Mutating an antibody Fv against a thioredoxin family protein

The target was a thioredoxin family protein from Pseudomonadota. Its site combined a helical stretch, where glutamates lay among nonpolar side chains, with neighbouring loops that carried both acidic and basic residues.

Target sequence: MNVRIIATHDCSHYRNLERELKDLAVVYEVLFVEDHPEIVERYSIRHSPSLVVDDEVVFRRQPTEDELRALFKRS

Starting antibody Fv: VH: EVTLKESGPALVKPTQTLTLTCTFSGFSLSTEGMSVGWIRQPPGKALEWLANIYWNDNKRYNPSLKNRLTISKDTSKNQVVLTMTNMDPVDTATYYCARGKGIRTSVWGQGTMVTVSS VL: DIQMTQSPSSLSASVGDRVTITCLASEDVWVFLAWYQQKPGKAPKLLIYATKSLESGVPSRFSGSGSGTDYTLTISSLQPEDFATYYCQQSDGNLYTFGGGTKVEIK

Predicted starting complex, target first:
Amino acid sequence: MNVRIIATHDCSHYRNLERELKDLAVVYEVLFVEDHPEIVERYSIRHSPSLVVDDEVVFRRQPTEDELRALFKRS
Amino acid sequence: EVTLKESGPALVKPTQTLTLTCTFSGFSLSTEGMSVGWIRQPPGKALEWLANIYWNDNKRYNPSLKNRLTISKDTSKNQVVLTMTNMDPVDTATYYCARGKGIRTSVWGQGTMVTVSS
Amino acid sequence: DIQMTQSPSSLSASVGDRVTITCLASEDVWVFLAWYQQKPGKAPKLLIYATKSLESGVPSRFSGSGSGTDYTLTISSLQPEDFATYYCQQSDGNLYTFGGGTKVEIK
């Protein structure tokens, strides 16, 4: 399972998303818009943070803790 | 130190094809996130982007010029080549190549002046 | 095609002045906005990328701001070496458009 946070460097919210994924023991990576414009184009990213799982954008906003639990604990 | 240098003819006749070579050092175009682009500037006028080529061999062209442009790279020689067909006096400009790193166009060559006239 | 309208086309200011240059994009370009400085006879130099990120080696008197379609370059205290033409540039969708430029003259 490939989990990616897409964020801008100056976004304060992606660090909270990182903490929540770590609490759920989810392995993830952070890709920065400034370094990866092709990813932004491919997934039509217009919000930081955004969450991508297995090449699908599952959140185009900061998800809630309950939304993350539902996504990762049910599978 | 990253450097780029443009080379090609200083004078081209109308209808001819322009071939420009960008030779660079201090980075590899095979490194993820790297790109080389071409930008021109007519005397006394604004900058106009022409084309980019990326480490993964993706290419992007200015839509108004894409039928006239071809960009390619030779990673082993640290070179990028631009060809522009059917040159016209309005294409008279300084042509720059520049290195991109992600969204940053961070290092520019000195430019080469190309004049298109009979 | 995203068009960039840059204003003013020229301005004169004194050393120490705050200078503001504006770019309006025809569409939302989000963070894909950069600013360049060009001195006569030289290649452009990147100042600001991703709307407000300062390129390494650029003095902190330069700053960028904006969102959506409205973007601003600010020079907080103009210096004699800041005499130049400034260009904004959008790169949304990996297609690039420059503004028309702003010539800054120092009185």

Nothing was tested at the bench, and all structures and effects on binding were computed. Residues were numbered sequentially along each chain, without an antibody numbering scheme.

In the starting model, light-chain W30 and F32 lay against a patch around target V33. Light-chain D28 and D92 formed salt bridges with target R46, and light-chain K52 formed one with target D10. Heavy-chain I103 rested on the helix, and heavy-chain R60 paired with target E41. Each mutant was compared with the parent sequence, meaning the best design up to that point.

The first mutation was Y to E at position 49 of the light chain, a framework site where the tyrosine only grazed target E34. Predicted binding was far weaker, and the tyrosine stayed. The mutant could not be placed on the target reliably, so its contacts were unknown. Repulsion between the new glutamate and target E34 was a plausible cause, as was the loss of a ring that may have supported the antibody's loops.

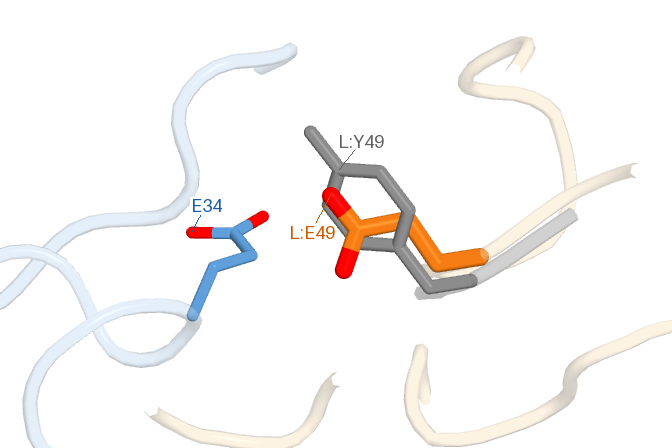
Light-chain Y to E at position 49 beside target E34, with the old side chain in gray, the new one in orange and the target residue in blue. Throughout, dashed lines are the polar contacts of just the one model drawn; the discussion ignores those that don't recur across predictions.

Next came W to P at light-chain position 30, in CDR-L1, where the tryptophan lay against target T8, V33, I45, R46 and H47. This mutant scored below the parent sequence and was set aside. No dependable bound structure emerged. Proline is too small to span the helix and loops as tryptophan did, and its constrained backbone may also have reshaped the CDR.

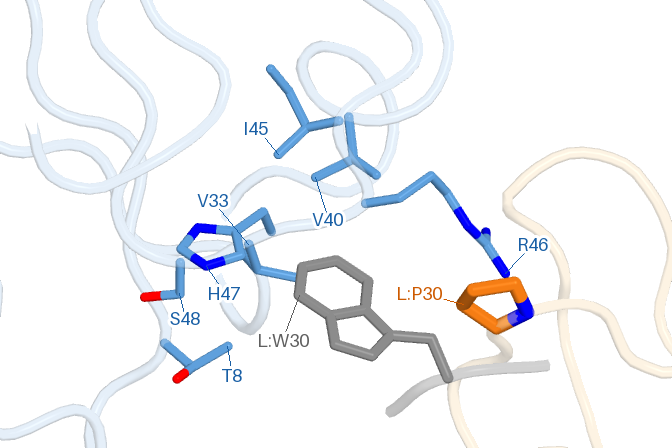
Light-chain W to P at position 30, laid onto the parent's pose, with target T8, V33, I45, R46 and H47.

The same tryptophan, with the same contacts, was then replaced through W to D at light-chain position 30. The result was a much poorer predicted binder, so tryptophan was retained. The binding geometry was again uncertain. Aspartate probably gave up a broad packing surface while bringing a charge that is costly to bury, and the nearby target R46 apparently offered too little compensation.

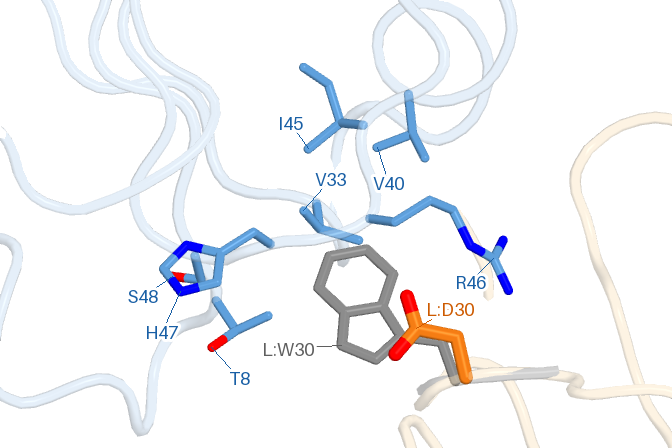
Light-chain W to D at position 30, overlaid on the parent's pose, among target T8, V33, I45, R46 and H47.

Also in CDR-L1, D to F at light-chain position 28 changed a residue that held target R46 through a salt bridge and a backbone hydrogen bond. The mutation was predicted to diminish binding and was dropped. Phenylalanine leaned against the arginine but made neither polar interaction. Elsewhere, heavy-chain W55 lost contact with target E38, and light-chain N94 lost its hydrogen bond to target E41. Nonpolar contact seemed a poor substitute for charge pairing here.

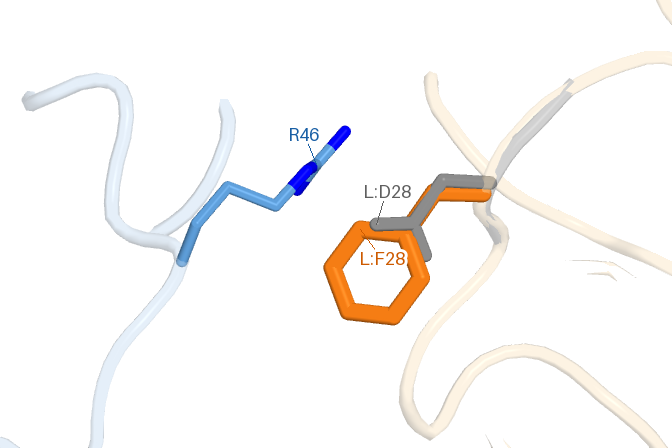
Light-chain D to F at position 28, beside target R46.

V to I at light-chain position 31 lengthened a CDR-L1 side chain that only brushed target T8 and V33. This mutant scored above the parent sequence and took its place. Isoleucine made fuller contact with target T8 and reached E34, although heavy-chain W55 no longer rested on target E38. The extra carbon probably filled a small gap while preserving the branched, nonpolar character of valine.

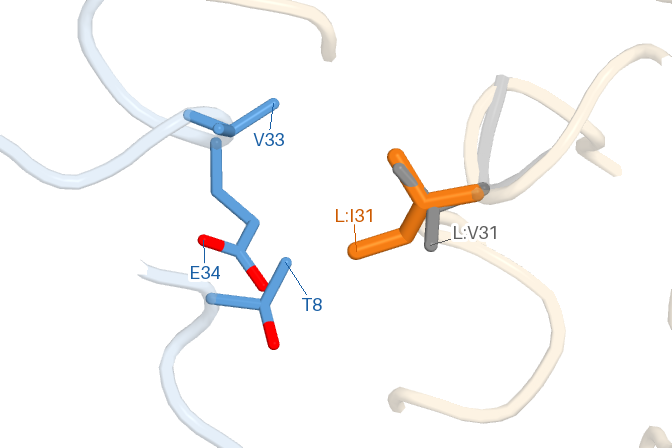
Light-chain V to I at position 31, with target T8, V33 and E34.

In CDR-L3, G to R at light-chain position 93 replaced a glycine that had only marginal contact with target E41. Predicted binding was stronger, and the arginine was carried forward alongside light-chain I31. Its contact with target E41 was still marginal, so direct contacts did not explain the gain. One possibility was longer-range attraction between the added positive charge and the acidic helix, which would not require a salt bridge.

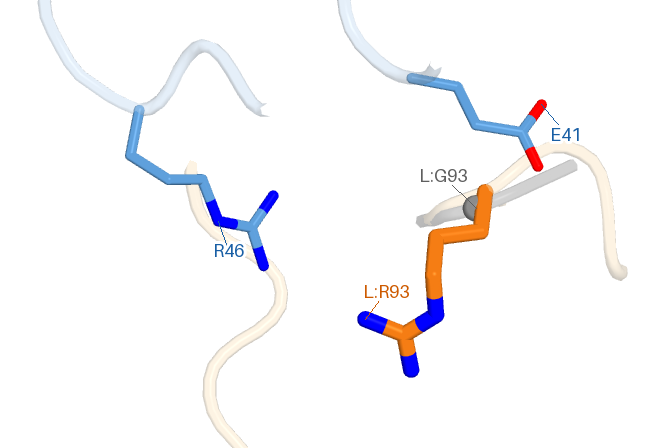
Light-chain G to R at position 93, with target E41 and R46.

The next mutant carried F to D at light-chain position 32, where the CDR-L1 phenylalanine sat against target V33 and V40. It scored far below the parent sequence and was discarded. The model gave no trustworthy placement for the complex. Valine side chains cannot replace the water that a carboxylate sheds on burial, so aspartate was probably badly matched to this patch.

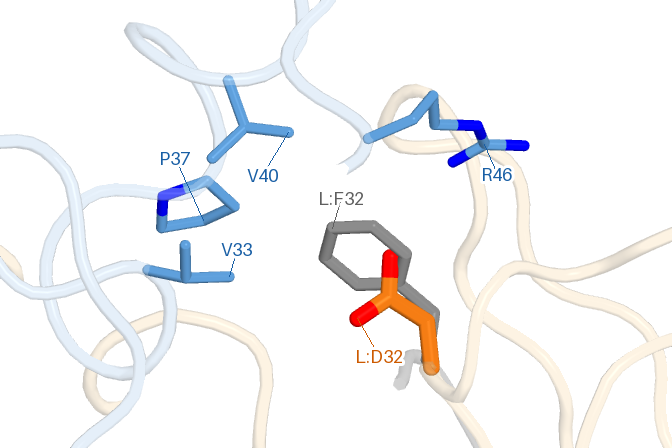
Light-chain F to D at position 32, laid onto the parent's pose, with target V33, P37, V40 and R46.

I to Q at light-chain position 31 altered the isoleucine, which in the current parent sequence rested on target T8 alone. The change was predicted to diminish binding sharply, and isoleucine remained. The new contacts could not be modelled with confidence. Taken with the earlier comparison to valine, this suggested that the position suited a compact nonpolar side chain better than a flexible one with a polar tip.

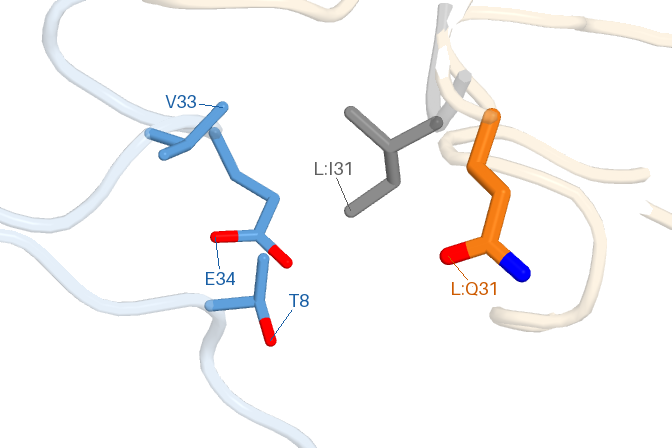
Light-chain I to Q at position 31, overlaid on the parent's pose, with target T8, V33 and E34.

F to L at light-chain position 32 exchanged the ring lying on target V33 and V40 for an aliphatic side chain. This mutant was a poorer predicted binder, and phenylalanine was kept. Leucine only skimmed the valines, while light-chain W30 gained contact with target V40 and a hydrogen bond to the backbone of target R46. The penalty was smaller than with aspartate, suggesting that nonpolar character helped but that the ring's reach mattered too.

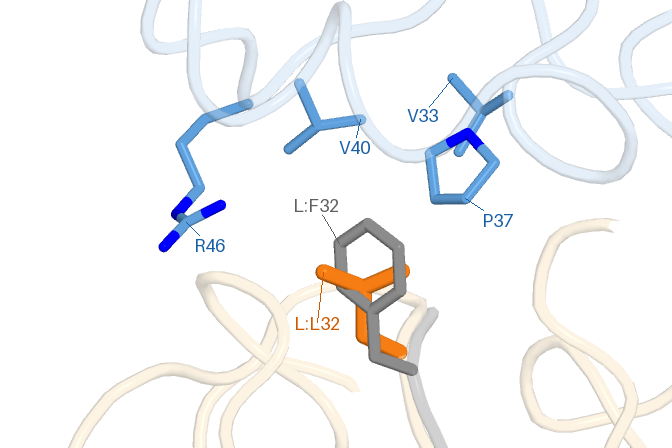
Light-chain F to L at position 32, with target V33, P37, V40 and R46.

Back in CDR-L3, N to M at light-chain position 94 replaced an asparagine that by then made only glancing contact with target P37, E38 and E41. The mutation was predicted to boost binding and joined the parent sequence. Methionine settled closely against those same residues. Its flexible chain probably fitted along the proline ring and the carbon stems of the glutamates, since even an acidic surface offers nonpolar atoms to cover.

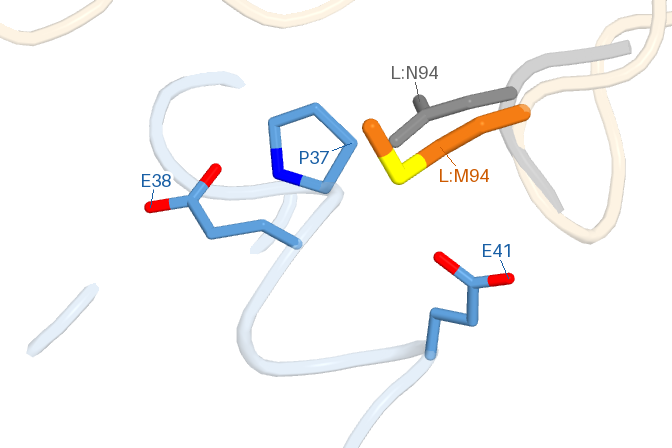
Light-chain N to M at position 94, with target P37, E38 and E41.

In CDR-H3, I to H at heavy-chain position 103 changed a residue that lay against target E34 and P37 and shared a backbone-to-backbone hydrogen bond with E34. Predicted binding was much weaker, so isoleucine stayed. Histidine preserved these interactions, and light-chain I31 even gained contact with target V33 and E34, leaving the loss unexplained by contacts. The polar ring may have been harder to bury, or its flat shape may have fitted less well.

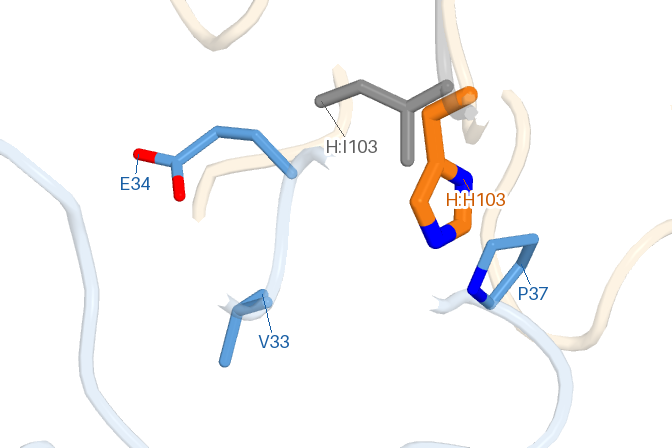
Heavy-chain I to H at position 103, with target V33, E34 and P37.

M to I at light-chain position 94 put a branched side chain where methionine covered target P37, E38 and E41. The mutant scored below the parent sequence and was not kept. Isoleucine retained only a faint contact with target E41, although light-chain I31 gained one with target E34. Branching near the backbone probably left it without the reach of methionine.

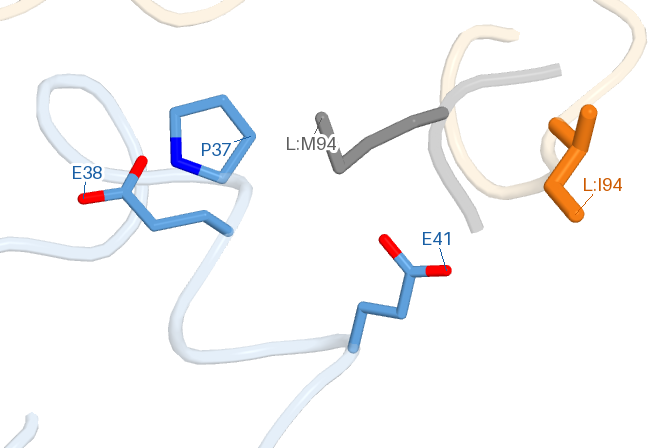
Light-chain M to I at position 94, with target P37, E38 and E41.

W to Y at light-chain position 30 substituted another aromatic residue for the tryptophan spanning target T8, V33, I45, R46 and H47. This was a far poorer predicted binder, and the parent sequence stood. Of those partners, tyrosine kept only R46. Light-chain M94 also lost its packing against target E41, while light-chain I31 gained target V33 and E34. Like the proline and aspartate results, this pointed to a need for the full breadth of tryptophan's fused rings.

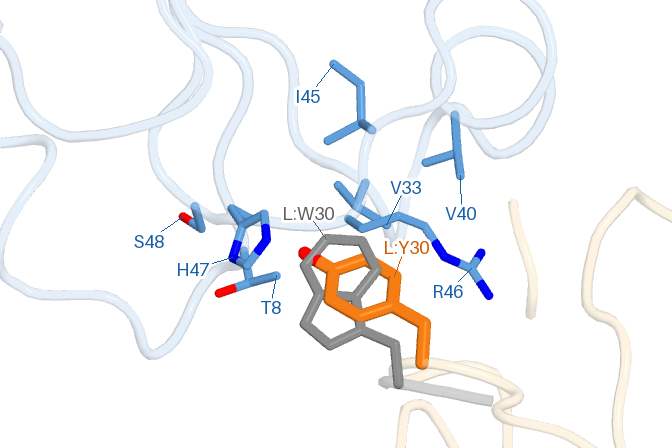
Light-chain W to Y at position 30, among target T8, V33, I45, R46 and H47.

M to F at light-chain position 94 introduced a ring where methionine met target P37, E38 and E41. Predicted binding was weaker, and methionine was retained. Phenylalanine touched the same residues, and light-chain I31 added target E34, so the contacts gave no clear reason. A rigid ring may have followed the helix surface less closely than a flexible chain.

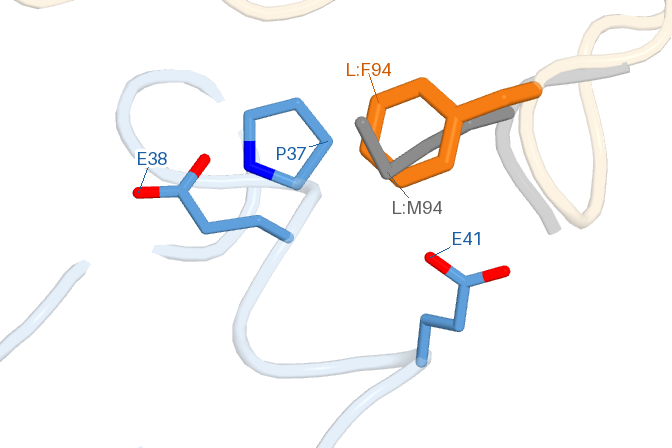
Light-chain M to F at position 94, with target P37, E38 and E41.

I to Y at heavy-chain position 103 returned to the isoleucine resting on target E34 and P37. The mutant scored below the parent sequence and was left behind. Tyrosine maintained both the packing and the backbone hydrogen bond, while light-chain I31 traded target T8 for V33 and E34. Local contacts again did not account for the result, but both rings tried here may have fitted less well than an aliphatic side chain.

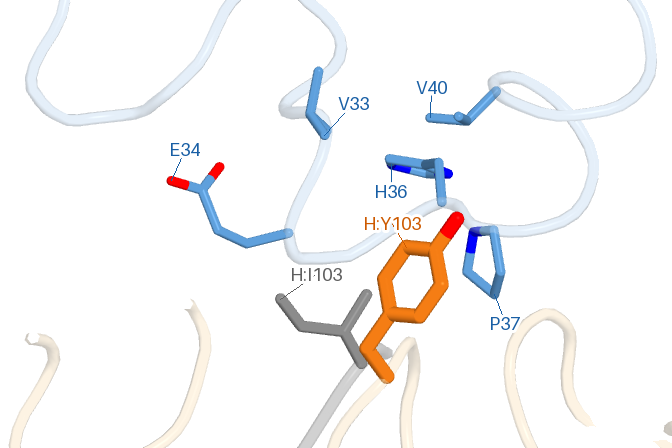
Heavy-chain I to Y at position 103, with target V33, E34, H36, P37 and V40.

D to R at light-chain position 92 reversed the charge of a CDR-L3 residue that formed a salt bridge with target R46. It was predicted to diminish binding greatly, and aspartate stayed. The arginine made a hydrogen bond to the backbone of target I45 but sat near the positive charge of R46. Light-chain W30 gained contact with target S48, and light-chain K52 lost its packing against target D10. Turning attraction into repulsion was the likely cause. Arginine had been favored at neighbouring light-chain position 93, which suggested that a charge's value depended on what it faced.

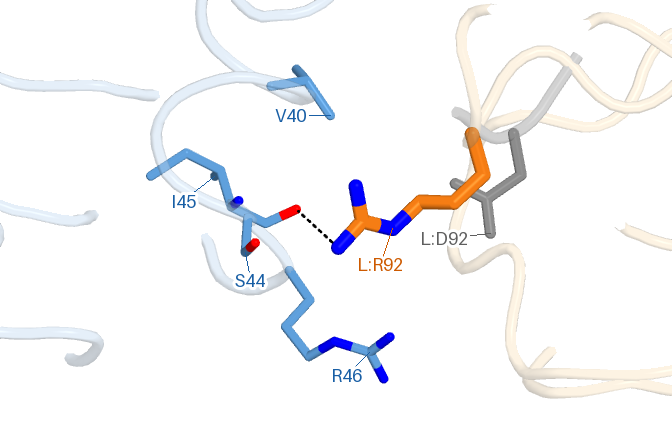
Light-chain D to R at position 92, with target V40, S44, I45 and R46.

The best design overall carried three light-chain mutations: V to I at position 31, G to R at position 93 and N to M at position 94. It scored far above the starting antibody, and its interface was modelled with confidence, with heavy-chain W55 once more against target E38.

Final antibody Fv: VH: EVTLKESGPALVKPTQTLTLTCTFSGFSLSTEGMSVGWIRQPPGKALEWLANIYWNDNKRYNPSLKNRLTISKDTSKNQVVLTMTNMDPVDTATYYCARGKGIRTSVWGQGTMVTVSS VL: DIQMTQSPSSLSASVGDRVTITCLASEDVWIFLAWYQQKPGKAPKLLIYATKSLESGVPSRFSGSGSGTDYTLTISSLQPEDFATYYCQQSDRMLYTFGGGTKVEIK

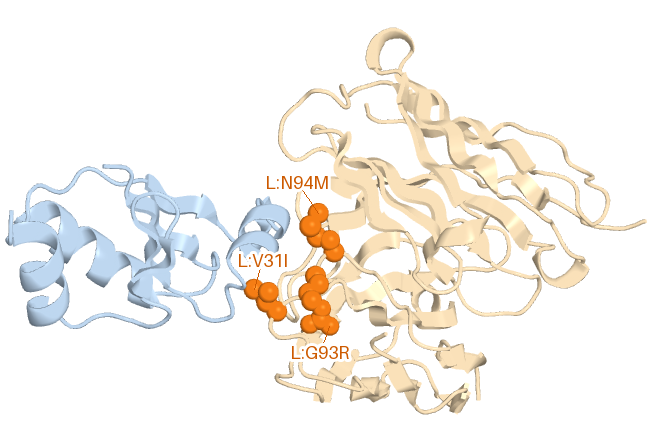
The whole final complex, with the target in pale blue, the antibody in pale orange and the side chains that differ from the start as orange spheres.

The predictions favored a binder with a nonpolar core. That meant tryptophan at light-chain position 30 to span the helix and loops, phenylalanine at light-chain position 32 over target V33 and V40, and isoleucine at both light-chain position 31, against target T8, and heavy-chain position 103, against target E34 and P37. At light-chain position 94 they preferred a long, flexible methionine along the helix. Around this core, they favored aspartates at light-chain positions 28 and 92 to pair with target R46, and arginine at light-chain position 93 near target E41. They disfavored placing like charges beside target E34 or R46, putting polar or charged groups in the core, shrinking its aromatic residues, and substituting rings at light-chain position 94 or heavy-chain position 103.